# Nanobody side chains at a helical face of TPR_4

One phenylalanine stood out on the helical surface of the target, Tetratricopeptide TPR_4 from the Bacteroidota/Chlorobiota group, because all three binding loops (CDRs) of the starting nanobody converged on it. Every structure and every effect on binding described here was a computational judgement of a modelled interface, and none was measured.

Target sequence: MDRLEQLLQFYREDPDDAFTRFALAQEYWKRGEVAQALHFFEELVRDHPDYVGTYYHLARLYRELGRTEDAVRTYRQGIEVARRVGDVKSLAELQDALMALELGEA

Starting nanobody: EVQLVESGGGLVQPGGSLTLSCAASGFTLSSYPNAWYRQAPGKKRELVAGVNRRGKTLYMDSVKGRFTISRDNAKNSVYLQMNSLRAEDTAVYYCAAIAPDVDESTYWGQGTLVTVSS

The predicted pose of the binder on its target:
């Protein structure tokens, strides 16, 4: 059974689970299904705004799509959330990624 | 280091019962969806039962009502209670923890053999 099928079985049983939505977004992205990946990541921001993992990956997806302004906004959102929930590791990663992007580094 | 170790497999008669155990070390099992898979000779590995991070369970149709997955967070372990065993349940059973990152996909144990035979 492939990974997408595994994740969809978990999704069917608990469609509001943030972990499953996040894993689906990444699996769709790996498969080149960018529209589906974007859909699940943006839905996570709406429905699970405190799921910190969303922001780093969604911002990277925006960068890959050439949507730099969306990427910057998303990194800044993630920084605010990571700070509020006390996720020091995610905060550092998001800050480093935003700094690199604003300095013109990839 | 991350490790999953299955135990409890063996030879059992049709209609019998077994309890499989899976102990995790190096990570917190309940931070991921956990699942039991099985692979019979000549067949693909298939999902048998799962439990997500929120405690919601799922079962393949052929084991519903006969198998029960459970997780003991204090022991960092997941279990599969198998009742009313049939010959077609004969397989190597694998414990898994499903990671969210595609580069760190699924953590697997080495497997435990269940043989259902008279």

Numbering ran sequentially along each chain and followed no antibody scheme. That phenylalanine, Phe19, formed a hydrophobic patch with the target's Phe10 and Phe22, bordered by acidic Glu13, Asp14 and Asp17 and by Arg3, Gln6 and Gln26. Each design was built on the running best and compared with it.

## The loops around the phenylalanine patch

The first design had threonine in place of Arg53 in CDR2 and glycine in place of Pro100 in CDR3. Both old residues had rested on the target's Phe19, and the proline had also met Phe22 and made backbone hydrogen bonds to Arg3 and Gln26. Scoring the pair suggested better predicted binding, and it became the running best. Thr53 kept Phe19 and added a hydrogen bond to Asp17, while Gly100 retained the bond to Gln26. A short hydroxyl side chain may have suited the acidic border, although neither replacement was tested alone.

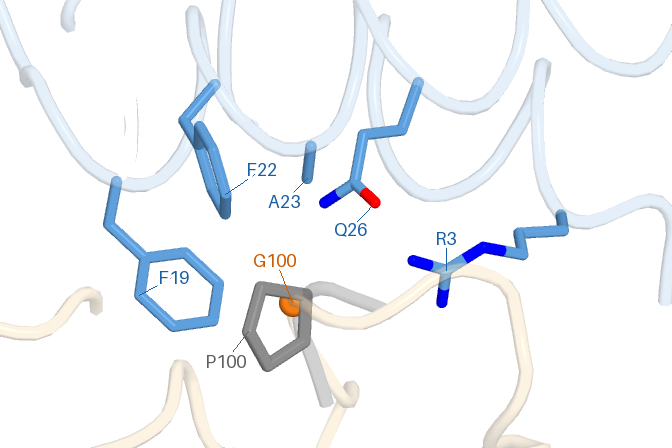
Glycine in place of Pro100 near target Arg3, Phe19, Phe22 and Gln26, with the old residue gray, the new one orange and the target's residues blue. Only one of the repeated predictions is pictured each time, with dashes for its possible hydrogen bonds; some don't hold up in repeat predictions, and the text doesn't count them.

Next came aspartate in place of Pro33 in CDR1 and tyrosine in place of Arg54 in CDR2. The proline had lain against the target's Phe10 and Phe19, and the arginine had formed a salt bridge with Asp14. Modelled with the target, this variant seemed a much weaker binder. No reliable pose emerged, but a charge among aromatic rings and the loss of an ion pair were both plausible costs.

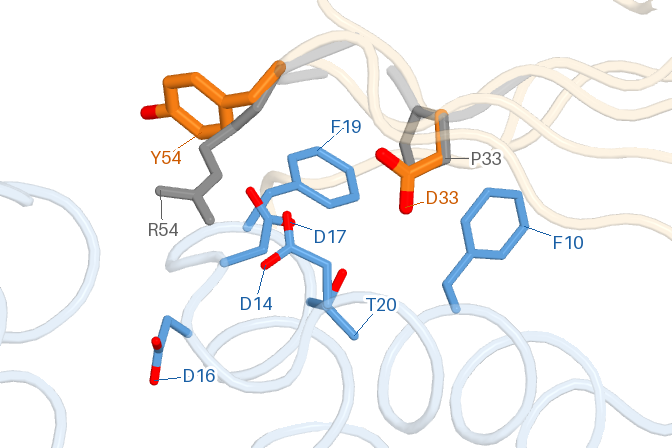
Aspartate in place of Pro33 and tyrosine in place of Arg54, laid onto the earlier pose near target Phe10, Asp14, Asp17 and Phe19.

Threonine in place of Ser31 in CDR1 was paired with aspartate in place of Leu58 in CDR2. The serine had only grazed the target's Phe19, whereas the leucine had covered Phe10 and Glu13. With both applied, binding was predicted to fall steeply. The complex could not be placed with confidence. Aspartate was the likelier cause, since it would remove hydrophobic cover and bring a negative charge next to Glu13.

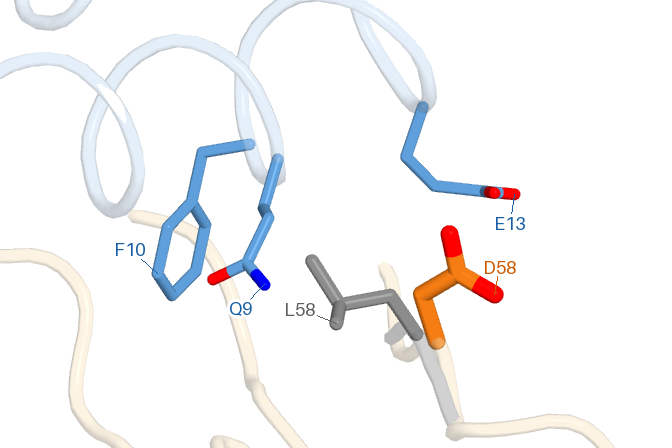
Aspartate in place of Leu58, laid onto the earlier pose near target Gln9, Phe10 and Glu13.

Another design carried methionine in place of Tyr32, a CDR1 contact of the target's Phe19, and phenylalanine in place of Gly100, whose backbone had bonded to Gln26. Scoring it pointed to poorer predicted binding. Met32 still met Phe19, Phe100 reached Phe19 and Phe22, and framework Arg45 gained the target's Met1, but the Gln26 bond disappeared. The large ring may have displaced the CDR3 backbone, and losing the tyrosine may also have mattered.

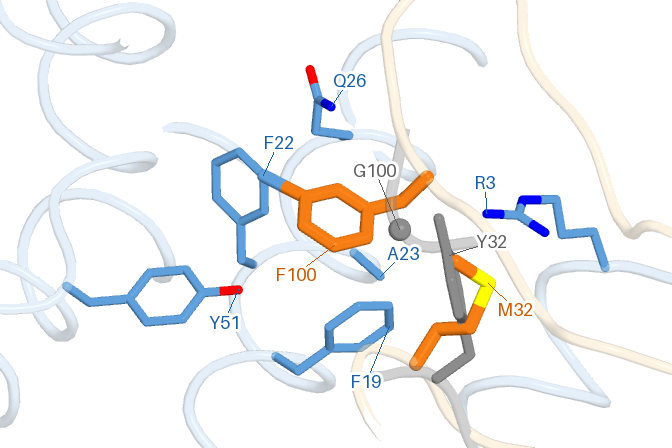
Methionine in place of Tyr32 and phenylalanine in place of Gly100, with target Phe19, Phe22, Ala23 and Gln26.

Within CDR1, methionine in place of Pro33 accompanied tyrosine in place of Ala35. The proline had sat on the target's Phe10 and Phe19, while the alanine had scarcely reached Phe10. The modelled variant appeared to bind far more weakly. Met33 spread over Leu7, Phe10, Phe19 and Thr20, and Tyr35 met Phe10, yet the binder's Tyr32, Tyr37 and Leu47 lost the target's Phe19, Met1 and Gln9, respectively. The added bulk perhaps wedged the surrounding surfaces apart.

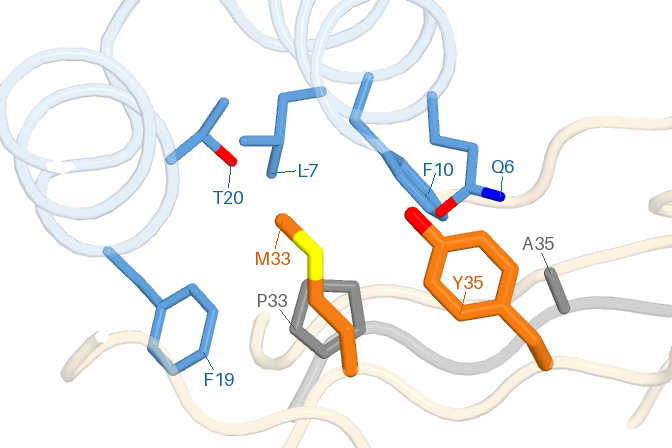
Methionine in place of Pro33 and tyrosine in place of Ala35, with target Leu7, Phe10, Phe19 and Thr20.

## CDR2 and the stretch from Phe10 to Asp14

Histidine in place of Asn52 altered a CDR2 residue that had leaned on the target's Phe10 and hydrogen-bonded to Asp14. With this replacement alone, binding was expected to drop sharply. The prediction gave no dependable pose. Histidine can also donate hydrogen bonds, but its ring probably could not match the fit of the smaller amide.

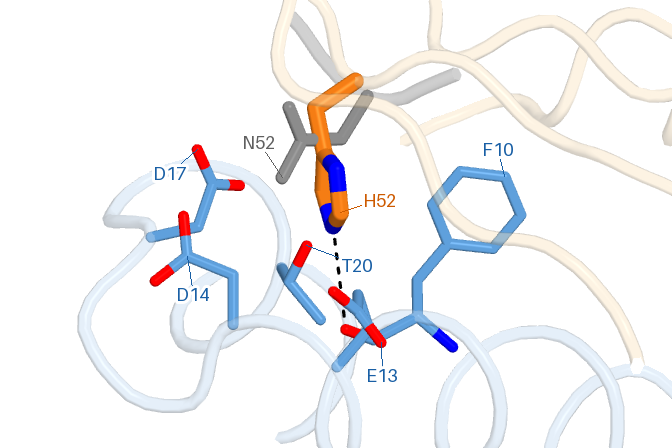
Histidine in place of Asn52, with target Phe10, Glu13, Asp14 and Asp17.

Threonine in place of Ser31 was then combined with isoleucine in place of Gly50 in CDR2. The old residues had lightly brushed the target's Phe19 and Phe10, respectively. Scoring them suggested much poorer predicted binding, and the pose was uncertain. A branched side chain at position 50 might have taken space needed by Phe10, though a contribution from threonine could not be excluded.

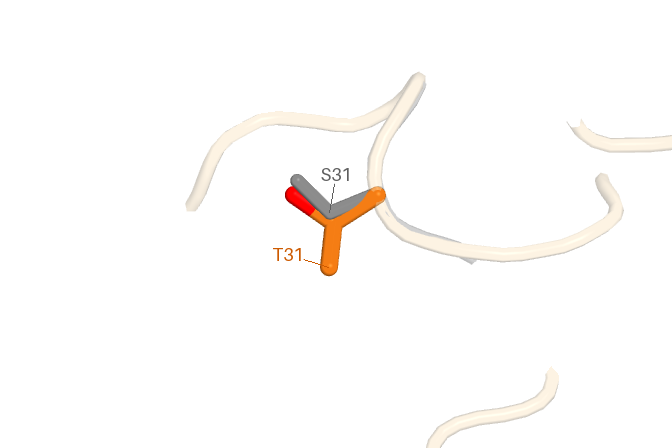
Threonine in place of Ser31, laid onto the earlier pose, with no target residue near enough to draw.

Further along CDR2 came arginine in place of Lys56 and tryptophan in place of Leu58. The lysine had lain along the target's Glu13 and Asp14, and the leucine against Phe10 and Glu13. In the modelled complex, this was seemingly a far weaker binder. Arg56 formed a salt bridge with Asp14 and bonded to the Glu13 backbone, but Trp58 missed Phe10, and the binder's Val102 left Gln26 and Lys30. The bulky indole may have shifted the nanobody at a cost that the new polar bonds did not repay.

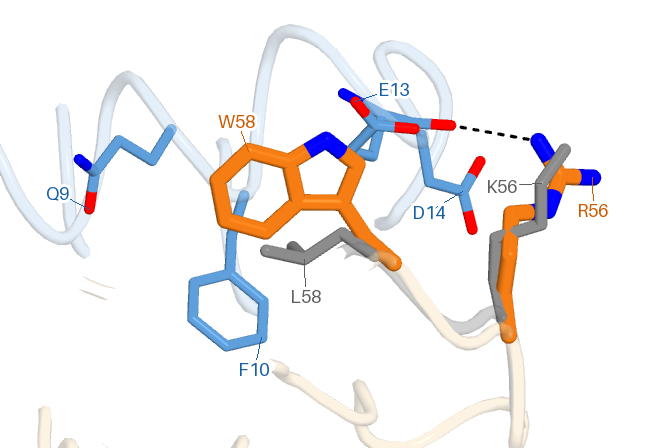
Arginine in place of Lys56 and tryptophan in place of Leu58, with target Gln9, Phe10, Glu13 and Asp14.

## The centre of the site and its CDR3 flank

In CDR3, phenylalanine in place of Gly100 was joined by lysine in place of Val102. The glycine backbone had bonded to the target's Gln26, and the valine had rested on Gln26 and Lys30. When both were applied, computed binding went down markedly. Phe100 touched Arg3, Phe19 and Ala23, and Lys102 paired with Glu93, but neither held Gln26. The loop had probably been drawn out of its earlier seat.

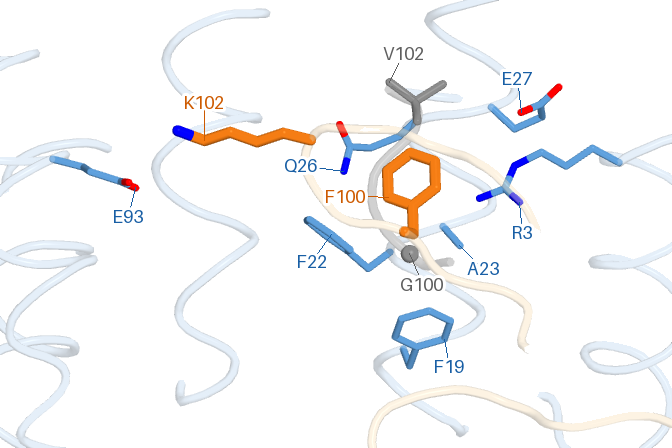
Phenylalanine in place of Gly100 and lysine in place of Val102, with target Arg3, Phe19, Ala23, Gln26 and Glu93.

Glutamate in place of Asn52 changed the binder's contact with the target's Phe10 and Asp14. Scoring this design indicated far poorer predicted binding. The nanobody adopted a different pose, with Glu52 against the target's Met99 and the like-charged Asp96. At the original site, a longer side chain unable to donate a hydrogen bond would presumably have fitted badly and repelled Asp14.

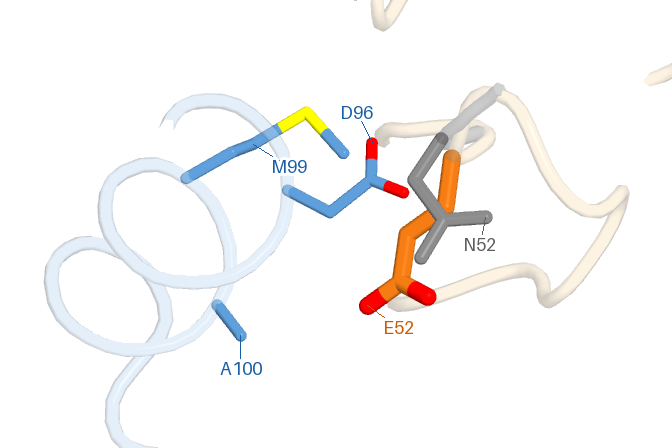
Glutamate in place of Asn52, with the old binder laid onto the new pose near target Asp96, Met99 and Ala100.

Isoleucine in place of Pro33 was tried alone, at the CDR1 position that had spanned the target's Phe10 and Phe19. Modelled with the target, the variant seemed a stronger binder, and it became the running best. Ile33 kept both rings, and framework Leu47 gained Phe10, although the binder's Tyr32, Tyr37 and Asn52 lost some packing. A compact, branched hydrocarbon probably filled this space better than proline, without the charge of aspartate or the reach of methionine.

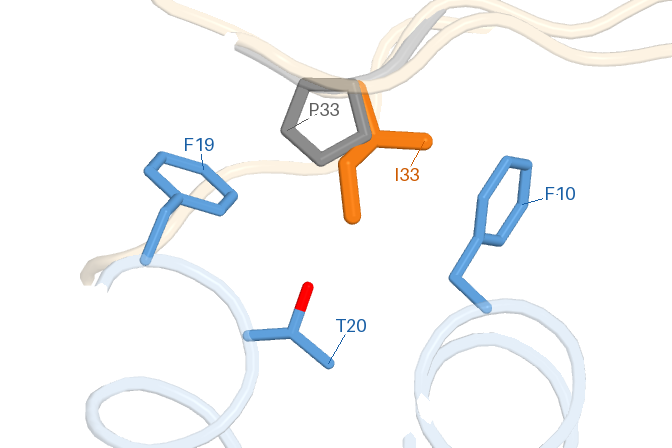
Isoleucine in place of Pro33, with target Phe10, Phe19 and Thr20.

CDR3 then received alanine in place of Gly100 and aspartate in place of Thr106. In the running best, the glycine backbone had bonded to the target's Arg3 and Gln26, and the threonine to Gln6. With both applied, binding was predicted to go up, and the pair was carried forward. Ala100 nestled against Phe19, Phe22 and Ala23 while keeping the Gln26 bond, and Asp106 formed a salt bridge with Arg3. The gain could have come from a methyl group small enough to leave the backbone seated, from the charge pairing, or from both.

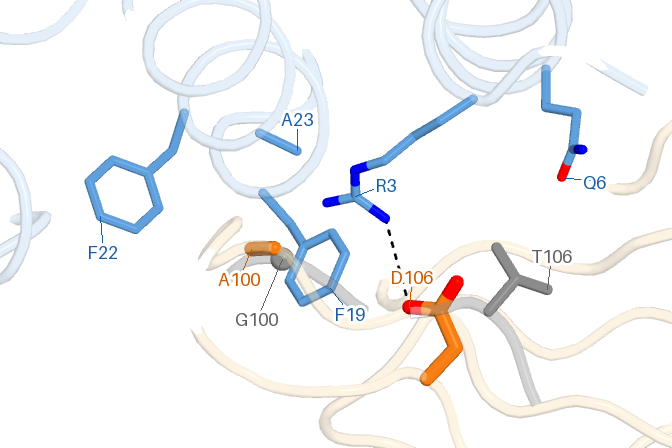
Alanine in place of Gly100 and aspartate in place of Thr106, with target Arg3, Gln6, Phe19, Phe22 and Ala23.

Phenylalanine in place of Leu58 came with asparagine in place of Asp101 in CDR3. The leucine had contacted the target's Gln9, Phe10 and Glu13, while the aspartate had only skimmed Gln26 and His57. Scoring the pair suggested essentially unchanged predicted binding, so the running best stood. Phe58 preserved the Phe10 and Glu13 contacts, and Asn101 remained marginal. Unlike tryptophan, the smaller ring apparently could do the work of leucine.

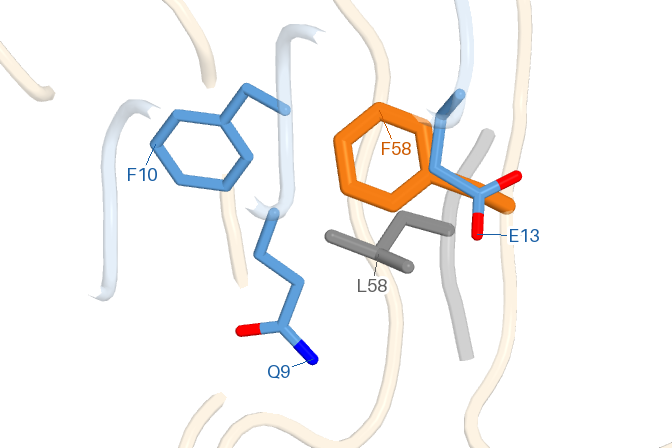
Phenylalanine in place of Leu58, with target Gln9, Phe10 and Glu13.

The next design had phenylalanine in place of Ala35, which had hardly met the target's Phe10, and serine in place of Ala100, which had engaged Phe19, Phe22, Ala23 and Gln26. As modelled, it looked a much weaker binder. Phe35 reached Phe10, while Ser100 kept Phe22 and the Gln26 bond but lost Phe19 and Ala23. Crowding at position 35, as suspected with tyrosine, or a hydroxyl on a hydrophobic surface could have been responsible.

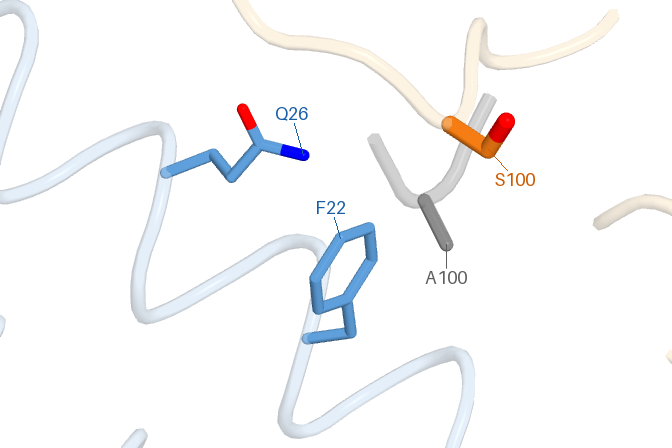
Serine in place of Ala100, with the old binder laid onto the new pose near target Phe22 and Gln26.

## The CDR1 rim and the acidic border

Leucine in place of Tyr32 was paired with tyrosine in place of Lys56. Tyr32 had by now only a glancing contact with the target's Phe19, and Lys56 had lain beside Glu13 and Asp14. With these replacements, binding was expected to go down. Leu32 pressed on Phe19 and Tyr56 kept both acidic neighbours, while framework Met60 lost the target's Gln9. Removing either the ring at 32 or the positive charge at 56 might have explained the decline.

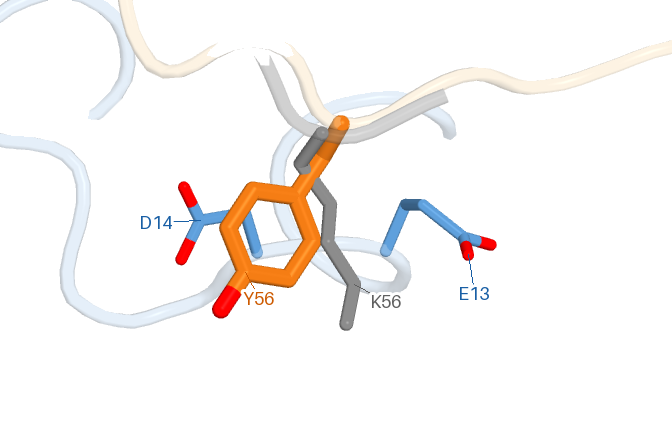
Tyrosine in place of Lys56, with target Glu13 and Asp14.

Valine in place of Tyr32 changed only that light contact with the target's Phe19. Scoring it suggested poorer predicted binding. Val32 met Phe19 more fully, but the binder's Met60 and Ala100 lost Gln9 and Ala23, respectively. As designs with methionine or leucine here had also declined, the tyrosine may have helped to shape the binding surface in a way that aliphatic side chains could not.

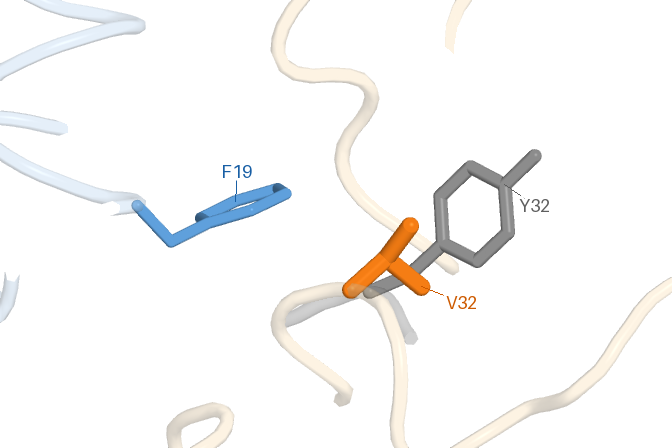
Valine in place of Tyr32, with target Phe19.

Aspartate in place of Ser31 was combined with aspartate in place of Ser105 in CDR3. The former serine had just reached the target's Phe19, and the latter had no stable partner on the target. The modelled variant seemed no different as a binder and was not retained. Neither aspartate made a new contact, so both charges probably stayed in solvent.

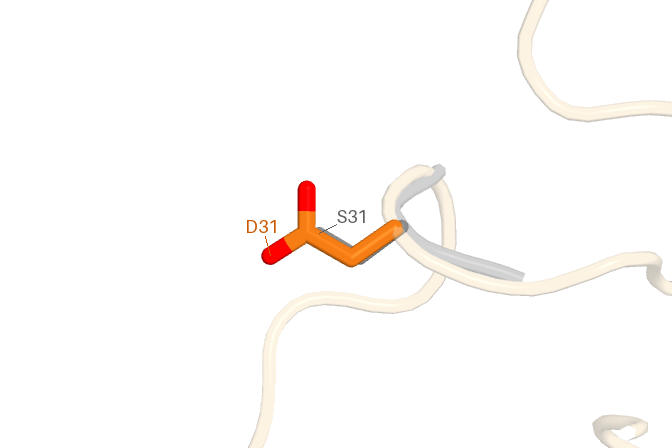
Aspartate in place of Ser31, with no target residue close enough to draw.

Aspartate in place of Ser31, at the fringe of the target's Phe19, was also examined alone. With it applied, binding was predicted to stay flat, and the running best was kept. Asp31 still only grazed Phe19, and the binder's Arg54 lost its packing against Asp14 without evident cost. Position 31 appeared peripheral enough to tolerate a charge.

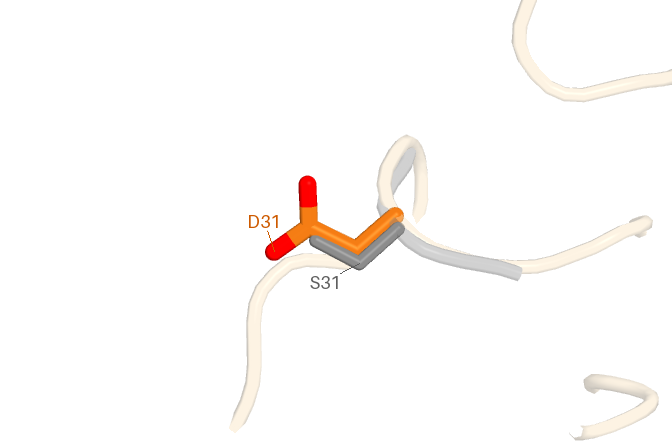
Aspartate in place of Ser31 as a single replacement, with no target residue near enough to show.

Arginine in place of Asn52 exchanged the amide that had hydrogen-bonded to the target's Asp14 for a positive group. Scoring it suggested much poorer predicted binding, and no trustworthy pose was found. Together with the histidine and glutamate designs, this implied that size and hydrogen-bond geometry mattered more here than a complementary charge.

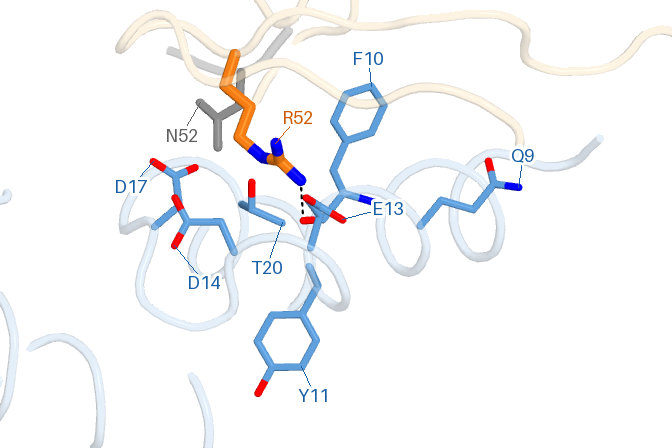
Arginine in place of Asn52, with target Phe10, Glu13, Asp14 and Asp17.

## The interface as a whole

The best design of the series had isoleucine in place of Pro33, threonine in place of Arg53, alanine in place of Pro100 and aspartate in place of Thr106. Its predicted binding was far better than that of the start, and its interface was modelled with confidence.

Final nanobody: EVQLVESGGGLVQPGGSLTLSCAASGFTLSSYINAWYRQAPGKKRELVAGVNTRGKTLYMDSVKGRFTISRDNAKNSVYLQMNSLRAEDTAVYYCAAIAADVDESDYWGQGTLVTVSS

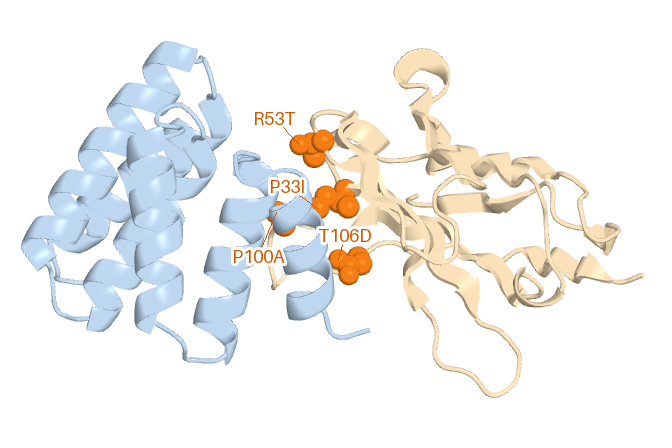
The whole final complex, with the target pale blue, the binder pale orange and the side chains that differ from the start as orange spheres.

The predictions favored hydrophobic side chains of modest size over the target's phenylalanines. On the binder, that meant isoleucine at 33 against Phe10 and Phe19, leucine or phenylalanine at 58 against Phe10, and alanine at 100 against Phe19, Phe22 and Ala23, with its backbone bonded to Gln26. Val102 extended this surface to the target's Gln26 and Lys30, and tyrosine was preferred at 32 despite little direct contact.

Around that core they favored matched polar partners, most clearly the binder's Asn52 for the target's Asp14. Thr53 bonded to Asp17, Arg54 and Lys56 faced the acidic border, Asp106 and the Ala99 backbone held Arg3, and framework Tyr37 and Met60 met Gln6 and Gln9. Of the retained replacements, only isoleucine at 33 was assessed alone.

The predictions argued most directly against larger or charged residues at binder position 52. Paired replacements also cautioned against aspartate at 33 or 58, bulk at 35, 50 or 100, tryptophan at 58 and lysine at 102. Added contacts, even salt bridges, tended not to improve predicted binding when they came with large side chains that disturbed the fit of the neighbouring residues.